# Shaping a nanobody against Listeria Lmo2424

The target is the Listeria protein Lmo2424, or possibly one domain of it: MRTAQKKGEDFVVFFFTPMCGSCQIASRLVDVVIEADGIQTEVAKVNLNYVPDIAQSLEITSVPALVKFKNGQPADLSYQLHDATAIFEFLYSE

The starting binder is a nanobody (VHH) of 113 residues: DVQLQASGGGSVQAGGSLRLSCVASQNISRIPLFGWYRQVPGSQRERVALILASTKDYAGSVEGRFTISRDNAKNSIYLQMNNLKPEDSAVYYCRAEGRNDYWGQGTQVTVSS

A model of the two together, with the target as the first chain:
């Protein structure tokens, strides 16, 4: 048996820029997906323009972007945020 | 519900240092993003520093002088402020950002020339 994972260190970060129409749409879709499934996934929404060191560390090249963190570490990155099904599969499929 | 208690403000001469603390009422390890913001009366709050996991970013006006840090074991976020200038005078607020957005009550920093 592996050492138990620390709970509460899994979360999601959504990256956007202000004048990005697709980011506004993706942001709403992320909210819908997370609220509808009842899992209560922690999500933060971050303006990429103010976090160049974070953007470089995560290798983010476009917005909107969604990053999964597991155990406090980046685990996966997606730019396919045009519909709720794609977002749901990214967040909750194994 | 997370409550944040900010402290460490005070009066200091230009060139001095202060360390702000923000203590959370609950375990902060699952909250993605913390930040320090500041506000001068009559202006909007402005971002000073952000920390996402262990990666940090700063507003240009404070880079090289301020350091944000996060200690999950103590449920605390800190802002070390060095080489303070009169334009750094403001009320400083800590912020926790996840599904919900939580703000501390603020702590006053006054830098005199």
């Amino acid at each position: 048996m592996r050492t138990a994972q620390k709970k509460g260190e899994d979360f999601v970060v959504f990256f956007f820029t202000p004048m990005c129409g697709s980011c506004q749409i993706a942001s709403r879709l992320v909210d819908v997906v997370i609220e509808a499934d009842g899992i209560q996934t922690e999500v933060a929404k971050v303006n990429l323009n103010y976090v160049p060191d974070i953007a470089q560390s995560l290798e983010i090249t476009s917005v909107p972007a969604l990053v999964k963190f597991k155990n406090g570490q980046p685990a996966d990155l997606s730019y396919q945020l045009h519909d709720a099904t794609a977002i749901f599969e990214f967040l909750y499929s194994e | 519900d997370v409550q944040l208690q900010a402290s460490g403000g005070g009066s200091v001469q230009a060139g001095g240092s202060l360390r702000l603390s923000c203590v959370a009422s609950q375990n902060i390890s699952r909250i993605p993003l913390f930040g320090w913001y500041r506000q001068v009366p009559g202006s909007q709050r402005e971002r000073v520093a952000l920390i996402l996991a262990s990666t940090k970013d700063y507003a240009g006006s404070v880079e090289g002088r301020f350091t944000i840090s996060r200690d999950n074991a103590k449920n605390s976020i800190y802002l070390q402020m060095n080489n303070l200038k009169p334009e750094d005078s403001a009320v400083y607020y800590c912020r926790a950002e996840g599904r919900n957005d939580y703000w501390g009550q603020g702590t006053q920093v006054t830098v005199s020339s």

The site combines nonpolar target residues, including F11, V13, A44, I54 and F69, with acidic ones such as E35, E42 and D53. The binder's CDR1 loop lies by target F11 and A44, CDR2 covers I54 and F69, and CDR3 meets E35 and the backbone around V43.

All structures and binding outcomes here are computed, and none is measured. Residues are numbered sequentially along each chain, without an antibody numbering scheme. Every change is in the binder, and each candidate is made from the running best and compared with it.

## 1. A53F

Binder A53, in CDR2, only grazes target F69 and G72. With phenylalanine here, the candidate is predicted to bind far more weakly and is set aside. No reliable bound structure emerges, but the ring may need more room than the site offers.

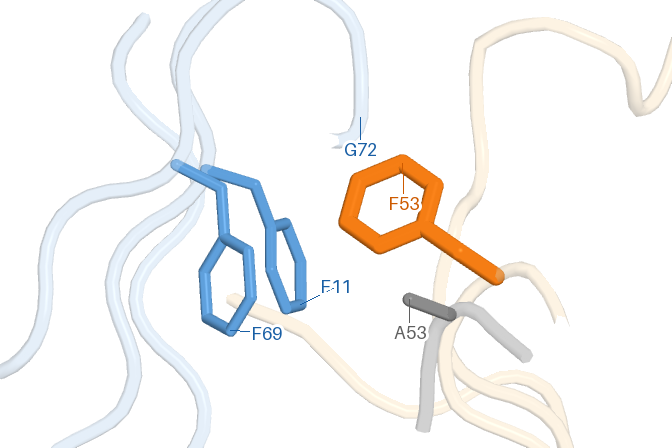
A53F is shown with target F11, F69 and G72, with the old side chain gray, the new one orange and target residues blue. Only one of the repeated predictions is pictured each time, with dashes for its possible hydrogen bonds; the text counts only contacts that most of the models share.

## 2. D57W and R99Y

Binder D57, in CDR2, rests against target V51, D53 and I54 and hydrogen-bonds to the backbone of the latter two. Binder R99, in CDR3, forms a salt bridge with target E35 and uses its backbone to hydrogen-bond with E42 and V43. Replacing both brings a large predicted loss. The binder's placement becomes uncertain, and either the lost polar bonds or the added bulk could be responsible.

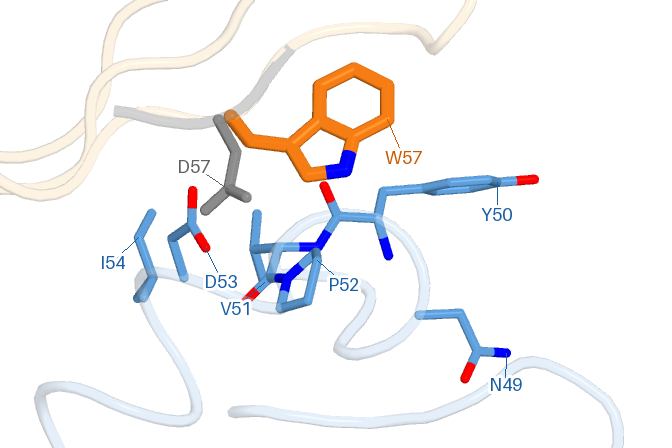
D57W is overlaid on the earlier pose beside target V51, D53 and I54.

## 3. T55F

In CDR2, binder T55 leans on target I54. Phenylalanine is predicted to be helpful, and T55F enters the running best. The ring reaches target S57, L58, F69 and P74, while binder A53 settles against target G72. Burying more nonpolar surface probably outweighs the hydrogen bond that binder R30 loses to the backbone of target Q40.

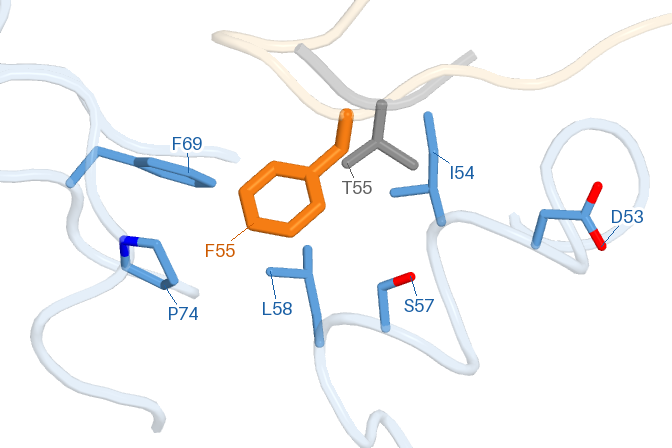
T55F appears among target I54, S57, L58, F69 and P74.

## 4. R30L and I31N

In CDR1, binder R30 lies against target G8 and shares a backbone hydrogen bond with it, while binder I31 brushes target F11. Predicted binding is greatly reduced. The new leucine only skims target E42, and the asparagine finds no lasting partner. Binder P32 loses target E42, and binder R99 loses hydrogen bonds to the backbone of target T41 and V43, suggesting a disturbance that spreads beyond CDR1.

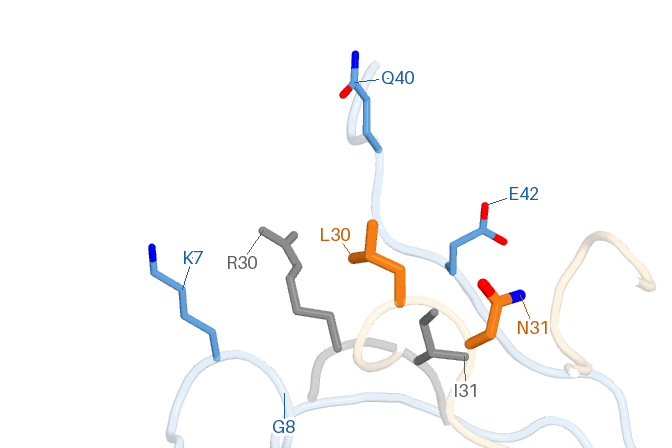
R30L and I31N are drawn with target K7, G8, Q40 and E42.

## 5. K56I and D57M

Binder K56, in CDR2, makes faint contact with target D53 and I54, whose backbone is hydrogen-bonded to binder D57. The pair of changes is predicted to be very harmful. No dependable pose is found. Methionine cannot reproduce aspartate's hydrogen bonding, which is a plausible cause, although K56I may contribute.

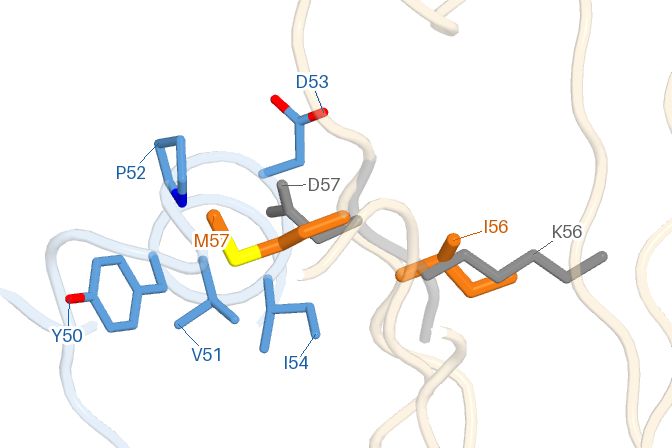
K56I and D57M are superimposed on the earlier pose near target V51, D53 and I54.

## 6. K56Y and G98V

Binder K56 sits at the fringe of target D53 and I54, and binder G98, in CDR3, lightly meets target E42, V43 and A44. This candidate is predicted to bind much worse. Its geometry is unresolved, but valine could crowd the target strand or restrict a loop that needs glycine's flexibility. The tyrosine's share is unknown.

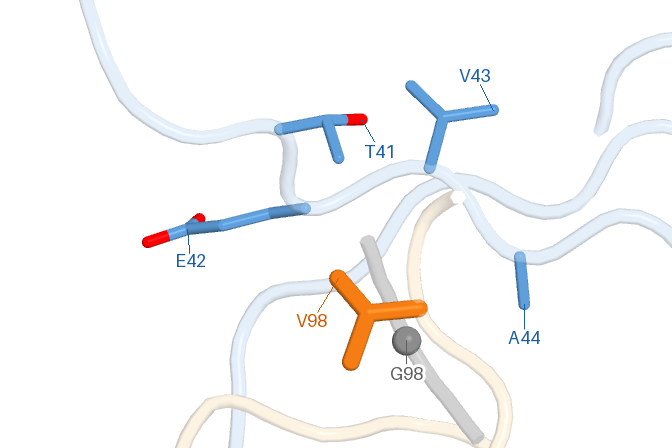
G98V is shown beside target T41, E42, V43 and A44.

## 7. F55Y and D57I

Binder F55 nestles among target S57, L58, F69 and P74, while binder D57 engages target V51, D53 and I54. The result is a large predicted loss, with no trustworthy structure to inspect. Tyrosine may bury an unpaired hydroxyl, and isoleucine has no side-chain hydrogen bonding, so either could be costly.

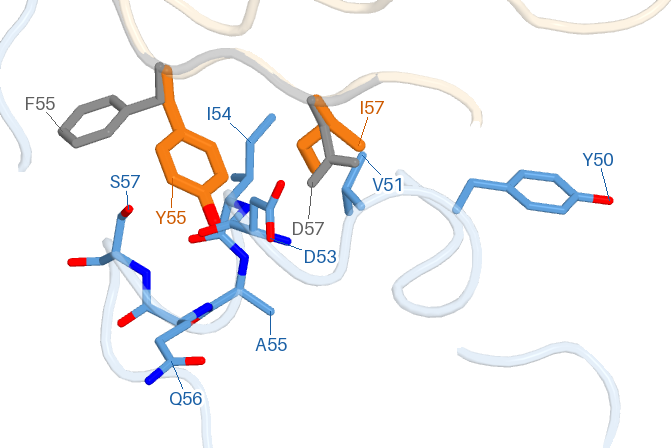
F55Y and D57I are placed on the earlier pose with target V51, D53, I54 and S57.

## 8. L33H and L52E

Binder L33, in CDR1, grazes target A44 and V46, and binder L52, in CDR2, presses against target V13, I54 and F69. Predicted binding falls sharply, and the binder cannot be placed with confidence. Both changes bring polar groups to nonpolar surface, where shedding water is likely to be expensive, especially for glutamate.

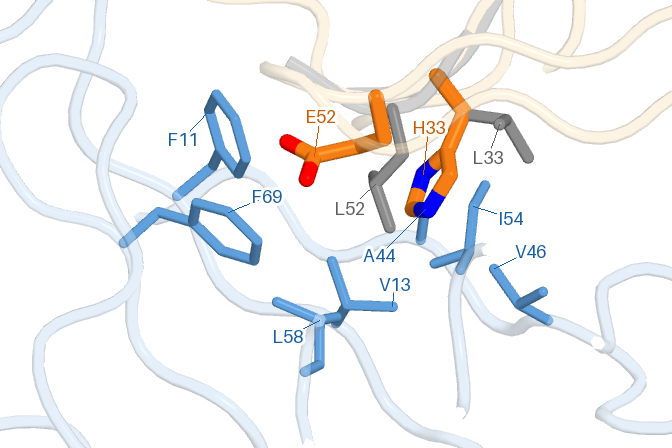
L33H and L52E are overlaid on the earlier pose among target V13, A44, V46, I54 and F69.

## 9. A53N

In the running best, binder A53 fits against target F69 and G72. Asparagine is predicted to be very harmful and leaves the pose uncertain. Since polar asparagine and nonpolar phenylalanine both fare badly here, limited space is the simplest inference.

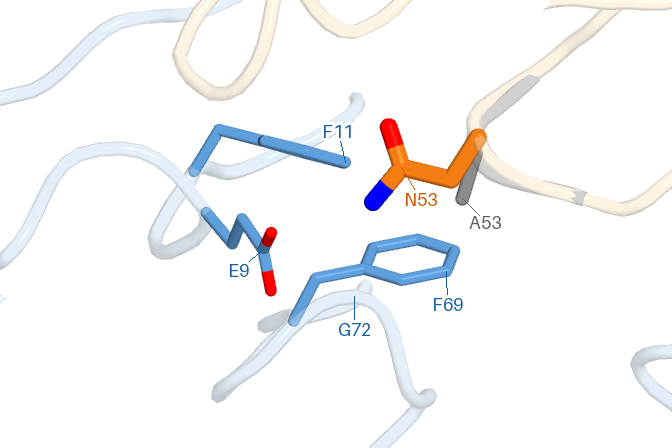
A53N is set on the earlier pose beside target E9, F11, F69 and G72.

## 10. G98H

Binder G98 has only glancing contact with target E42, V43 and A44. The histidine candidate is predicted to bind more weakly and is not kept. Histidine gains a hydrogen bond to target E42, but binder P32 loses its contact with that residue, and binder R99 loses hydrogen bonds to target T41 and E42. A side chain here seems to unsettle its neighbors, which would also fit the G98V candidate.

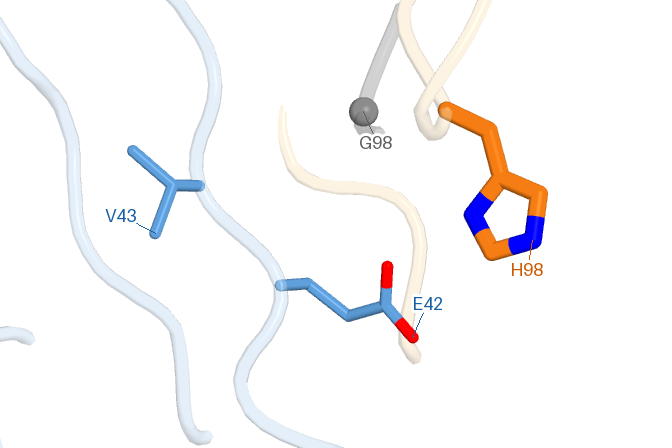
G98H appears next to target E42 and V43.

## 11. L33D

Binder L33 lies just within reach of target A44 and V46. Aspartate produces a large predicted loss and no reliable pose. Although the leucine's contact is light, its nonpolar surroundings probably suit a charge poorly, and the acidic site may add repulsion.

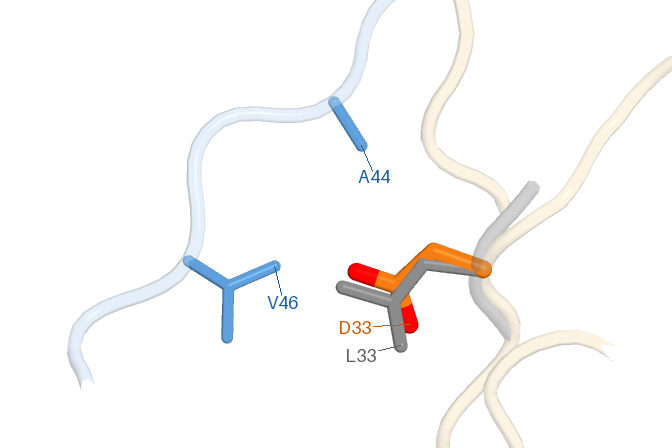
L33D is superimposed on the earlier pose with target A44 and V46.

## 12. F55W

The ring of binder F55 contacts target S57, L58, F69 and P74. With tryptophan, the nanobody is predicted to bind far worse, and its placement is unresolved. The patch appears to reward a ring of phenylalanine's size while excluding larger or more polar ones, a reading consistent with the F55Y candidate.

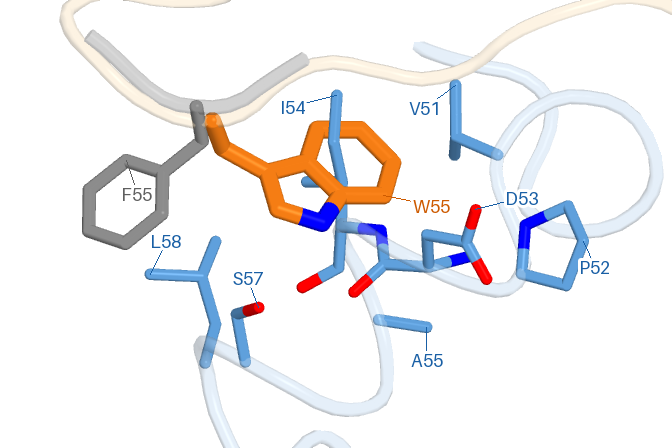
F55W is laid over the earlier pose near target I54, S57 and L58.

## 13. L52I

Binder L52 sits against target V13, I54 and F69. Predicted binding is improved by isoleucine, so L52I joins T55F in the running best. The new residue keeps those partners and adds target F15. Binder P32 and L33 close onto target V43 and A44, respectively, though framework residue R47 loses a hydrogen bond to the backbone of target Y50. Moving the side chain's branch point probably refines the fit while preserving its nonpolar character.

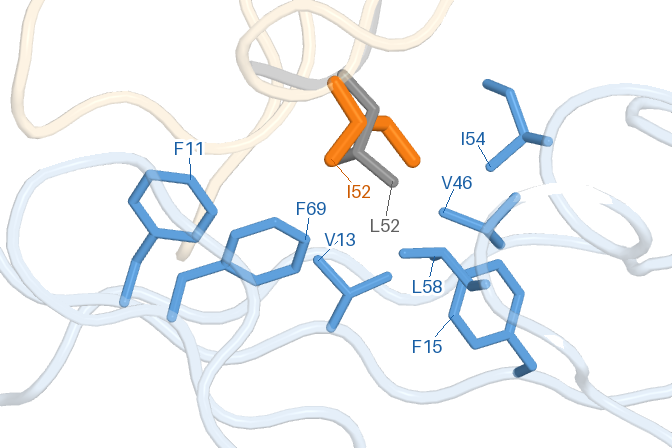
L52I is shown among target V13, F15, I54 and F69.

## 14. I31L and R99Y

Binder I31 brushes target F11. Binder R99 pairs with target E35, lies along Q40 and E42, and hydrogen-bonds with T41, E42 and V43. Together the changes are predicted to be very harmful, and no convincing complex emerges. Losing the salt bridge is a likely cost, as in the earlier R99Y candidate, but an effect of I31L cannot be excluded.

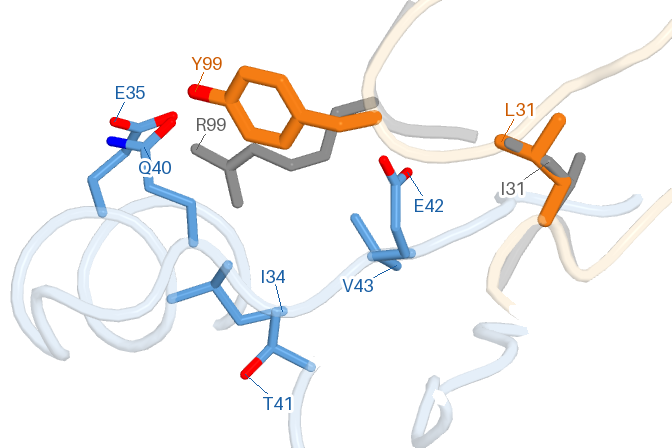
I31L and R99Y are overlaid on the earlier pose with target E35, Q40, T41, E42 and V43.

## 15. S29K and F34Q

In CDR1, binder S29 skims target E9 and F11, while binder F34 has no persistent target contact. The outcome is a predicted gain, and both changes are carried forward. Lysine lies against target G8 and E9, and glutamine remains without a steady partner. Binder R70, in the framework, gains a salt bridge with target E9, and binder I52 reaches target F11, while binder L33 loosens from target A44. A long, positive side chain plausibly suits this acidic loop, but F34Q could also act indirectly, so neither earns the credit alone.

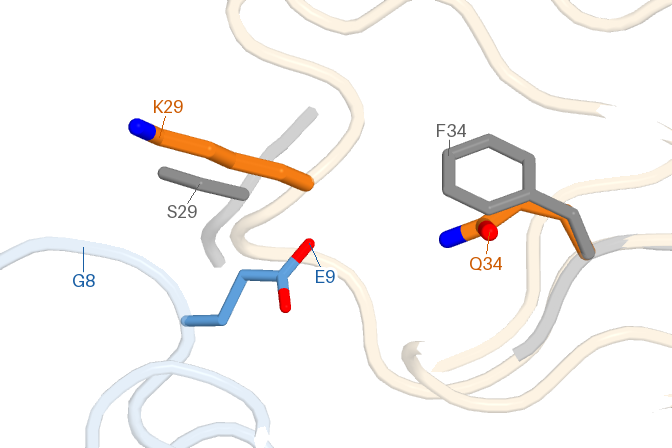
S29K and F34Q are drawn with target G8 and E9.

## 16. L50Y

Binder L50, in CDR2, makes marginal contact with target Y50 and V51. Tyrosine is predicted to be harmless but offers no clear gain, so the running best keeps leucine. The ring does settle against target V51, a contact that apparently adds little.

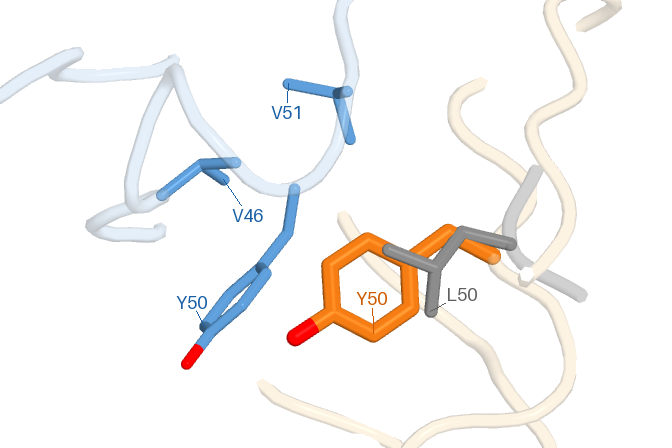
Binder change L50Y appears beside target V46, Y50 and V51.

## 17. D57A and R99I

Binder D57 hydrogen-bonds to the backbone of target D53 and I54, and binder R99 engages target E35, Q40, E42 and V43. The candidate is predicted to bind much more weakly and has no dependable pose. Neither replacement is larger than the original, which points toward lost polar interactions more than excess bulk, without showing which position matters more.

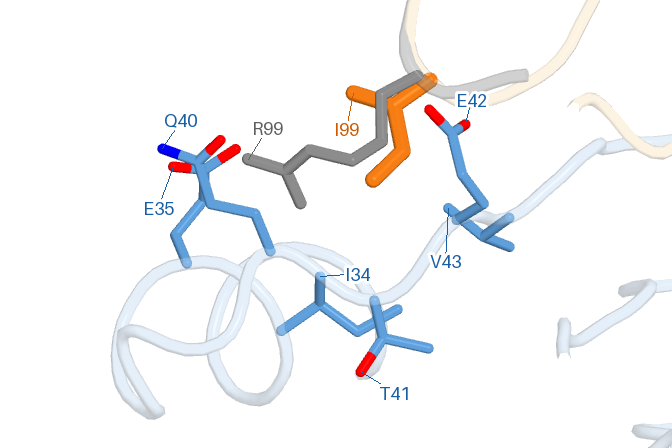
R99I is placed on the earlier pose near target E35, Q40, E42 and V43.

## 18. K29R

Binder K29 rests on target G8 and E9. Predicted binding is essentially unchanged with arginine, and lysine stays. Arginine meets the same residues, suggesting that either long, positive side chain serves here.

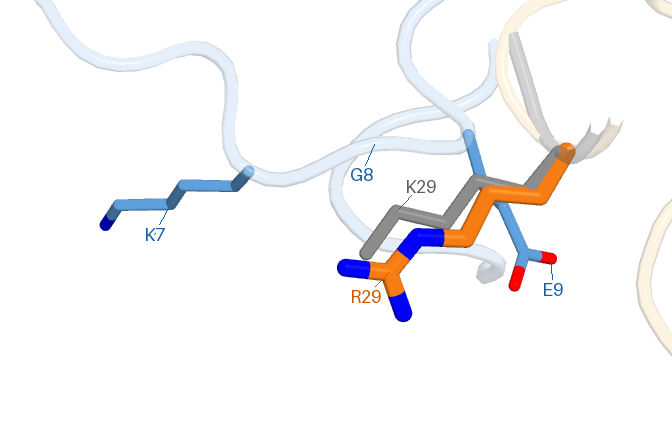
K29R is shown alongside target K7, G8 and E9.

## 19. I31N

Binder I31 has only a slight contact with target F11. Asparagine brings a large predicted loss and is discarded. It holds no steady target contact, and although binder R30 gains target E42, binder P32 loses target E42 and V43, and binder I52 loses target V13. Isoleucine may therefore support the shape of CDR1 from within. This change alone could also account for the loss when it is paired with R30L.

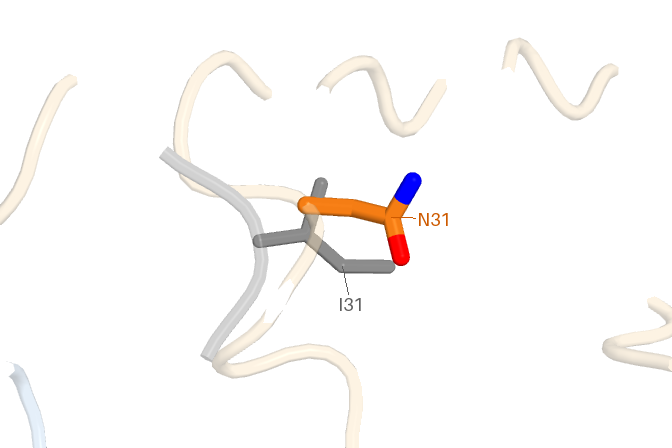
I31N is shown with no target residue close enough to be drawn.

## What the target asks of a binder

The overall best design comes from candidate 15, carries S29K, F34Q, L52I and T55F, and is predicted to bind far more tightly than the start, with a confidently modelled interface.

Its sequence is: DVQLQASGGGSVQAGGSLRLSCVASQNIKRIPLQGWYRQVPGSQRERVALIIASFKDYAGSVEGRFTISRDNAKNSIYLQMNNLKPEDSAVYYCRAEGRNDYWGQGTQVTVSS

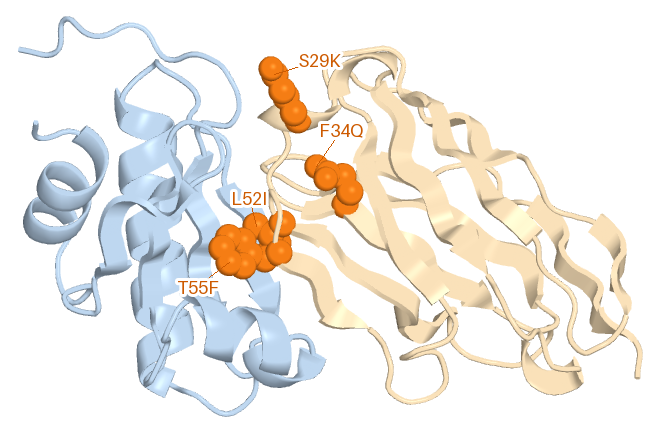
The whole final complex shows the target in pale blue, the binder in pale orange and the side chains that differ from the start as orange spheres.

The predictions favor a closely fitted nonpolar center. Isoleucine at binder position 52 covers target F11, V13, I54 and F69, and phenylalanine at binder position 55 meets target I54, S57, L58, F69 and P74. Each is a predicted gain on its own. Between them, binder position 53 is best left as a small alanine, while binder P32 lies across target F11, E42, V43 and A44.

Around that center, they favor polar partners. Binder R99 and R70 form salt bridges with target E35 and E9, respectively, and lysine or arginine at binder position 29 lies against target G8 and E9. Binder D57 hydrogen-bonds to the backbone of target D53 and I54 despite the nearby like charge. Every candidate that replaces binder D57 or R99 shows a large predicted loss, so both are worth keeping, although neither is ever changed alone.

The predictions disfavor larger side chains at binder positions 53 and 98, tryptophan at 55, asparagine at 31 and aspartate at 33. Several of these positions have little direct contact with the target, yet appear to help their neighbors fit, so the favored binder keeps G98 small and I31 and L33 nonpolar.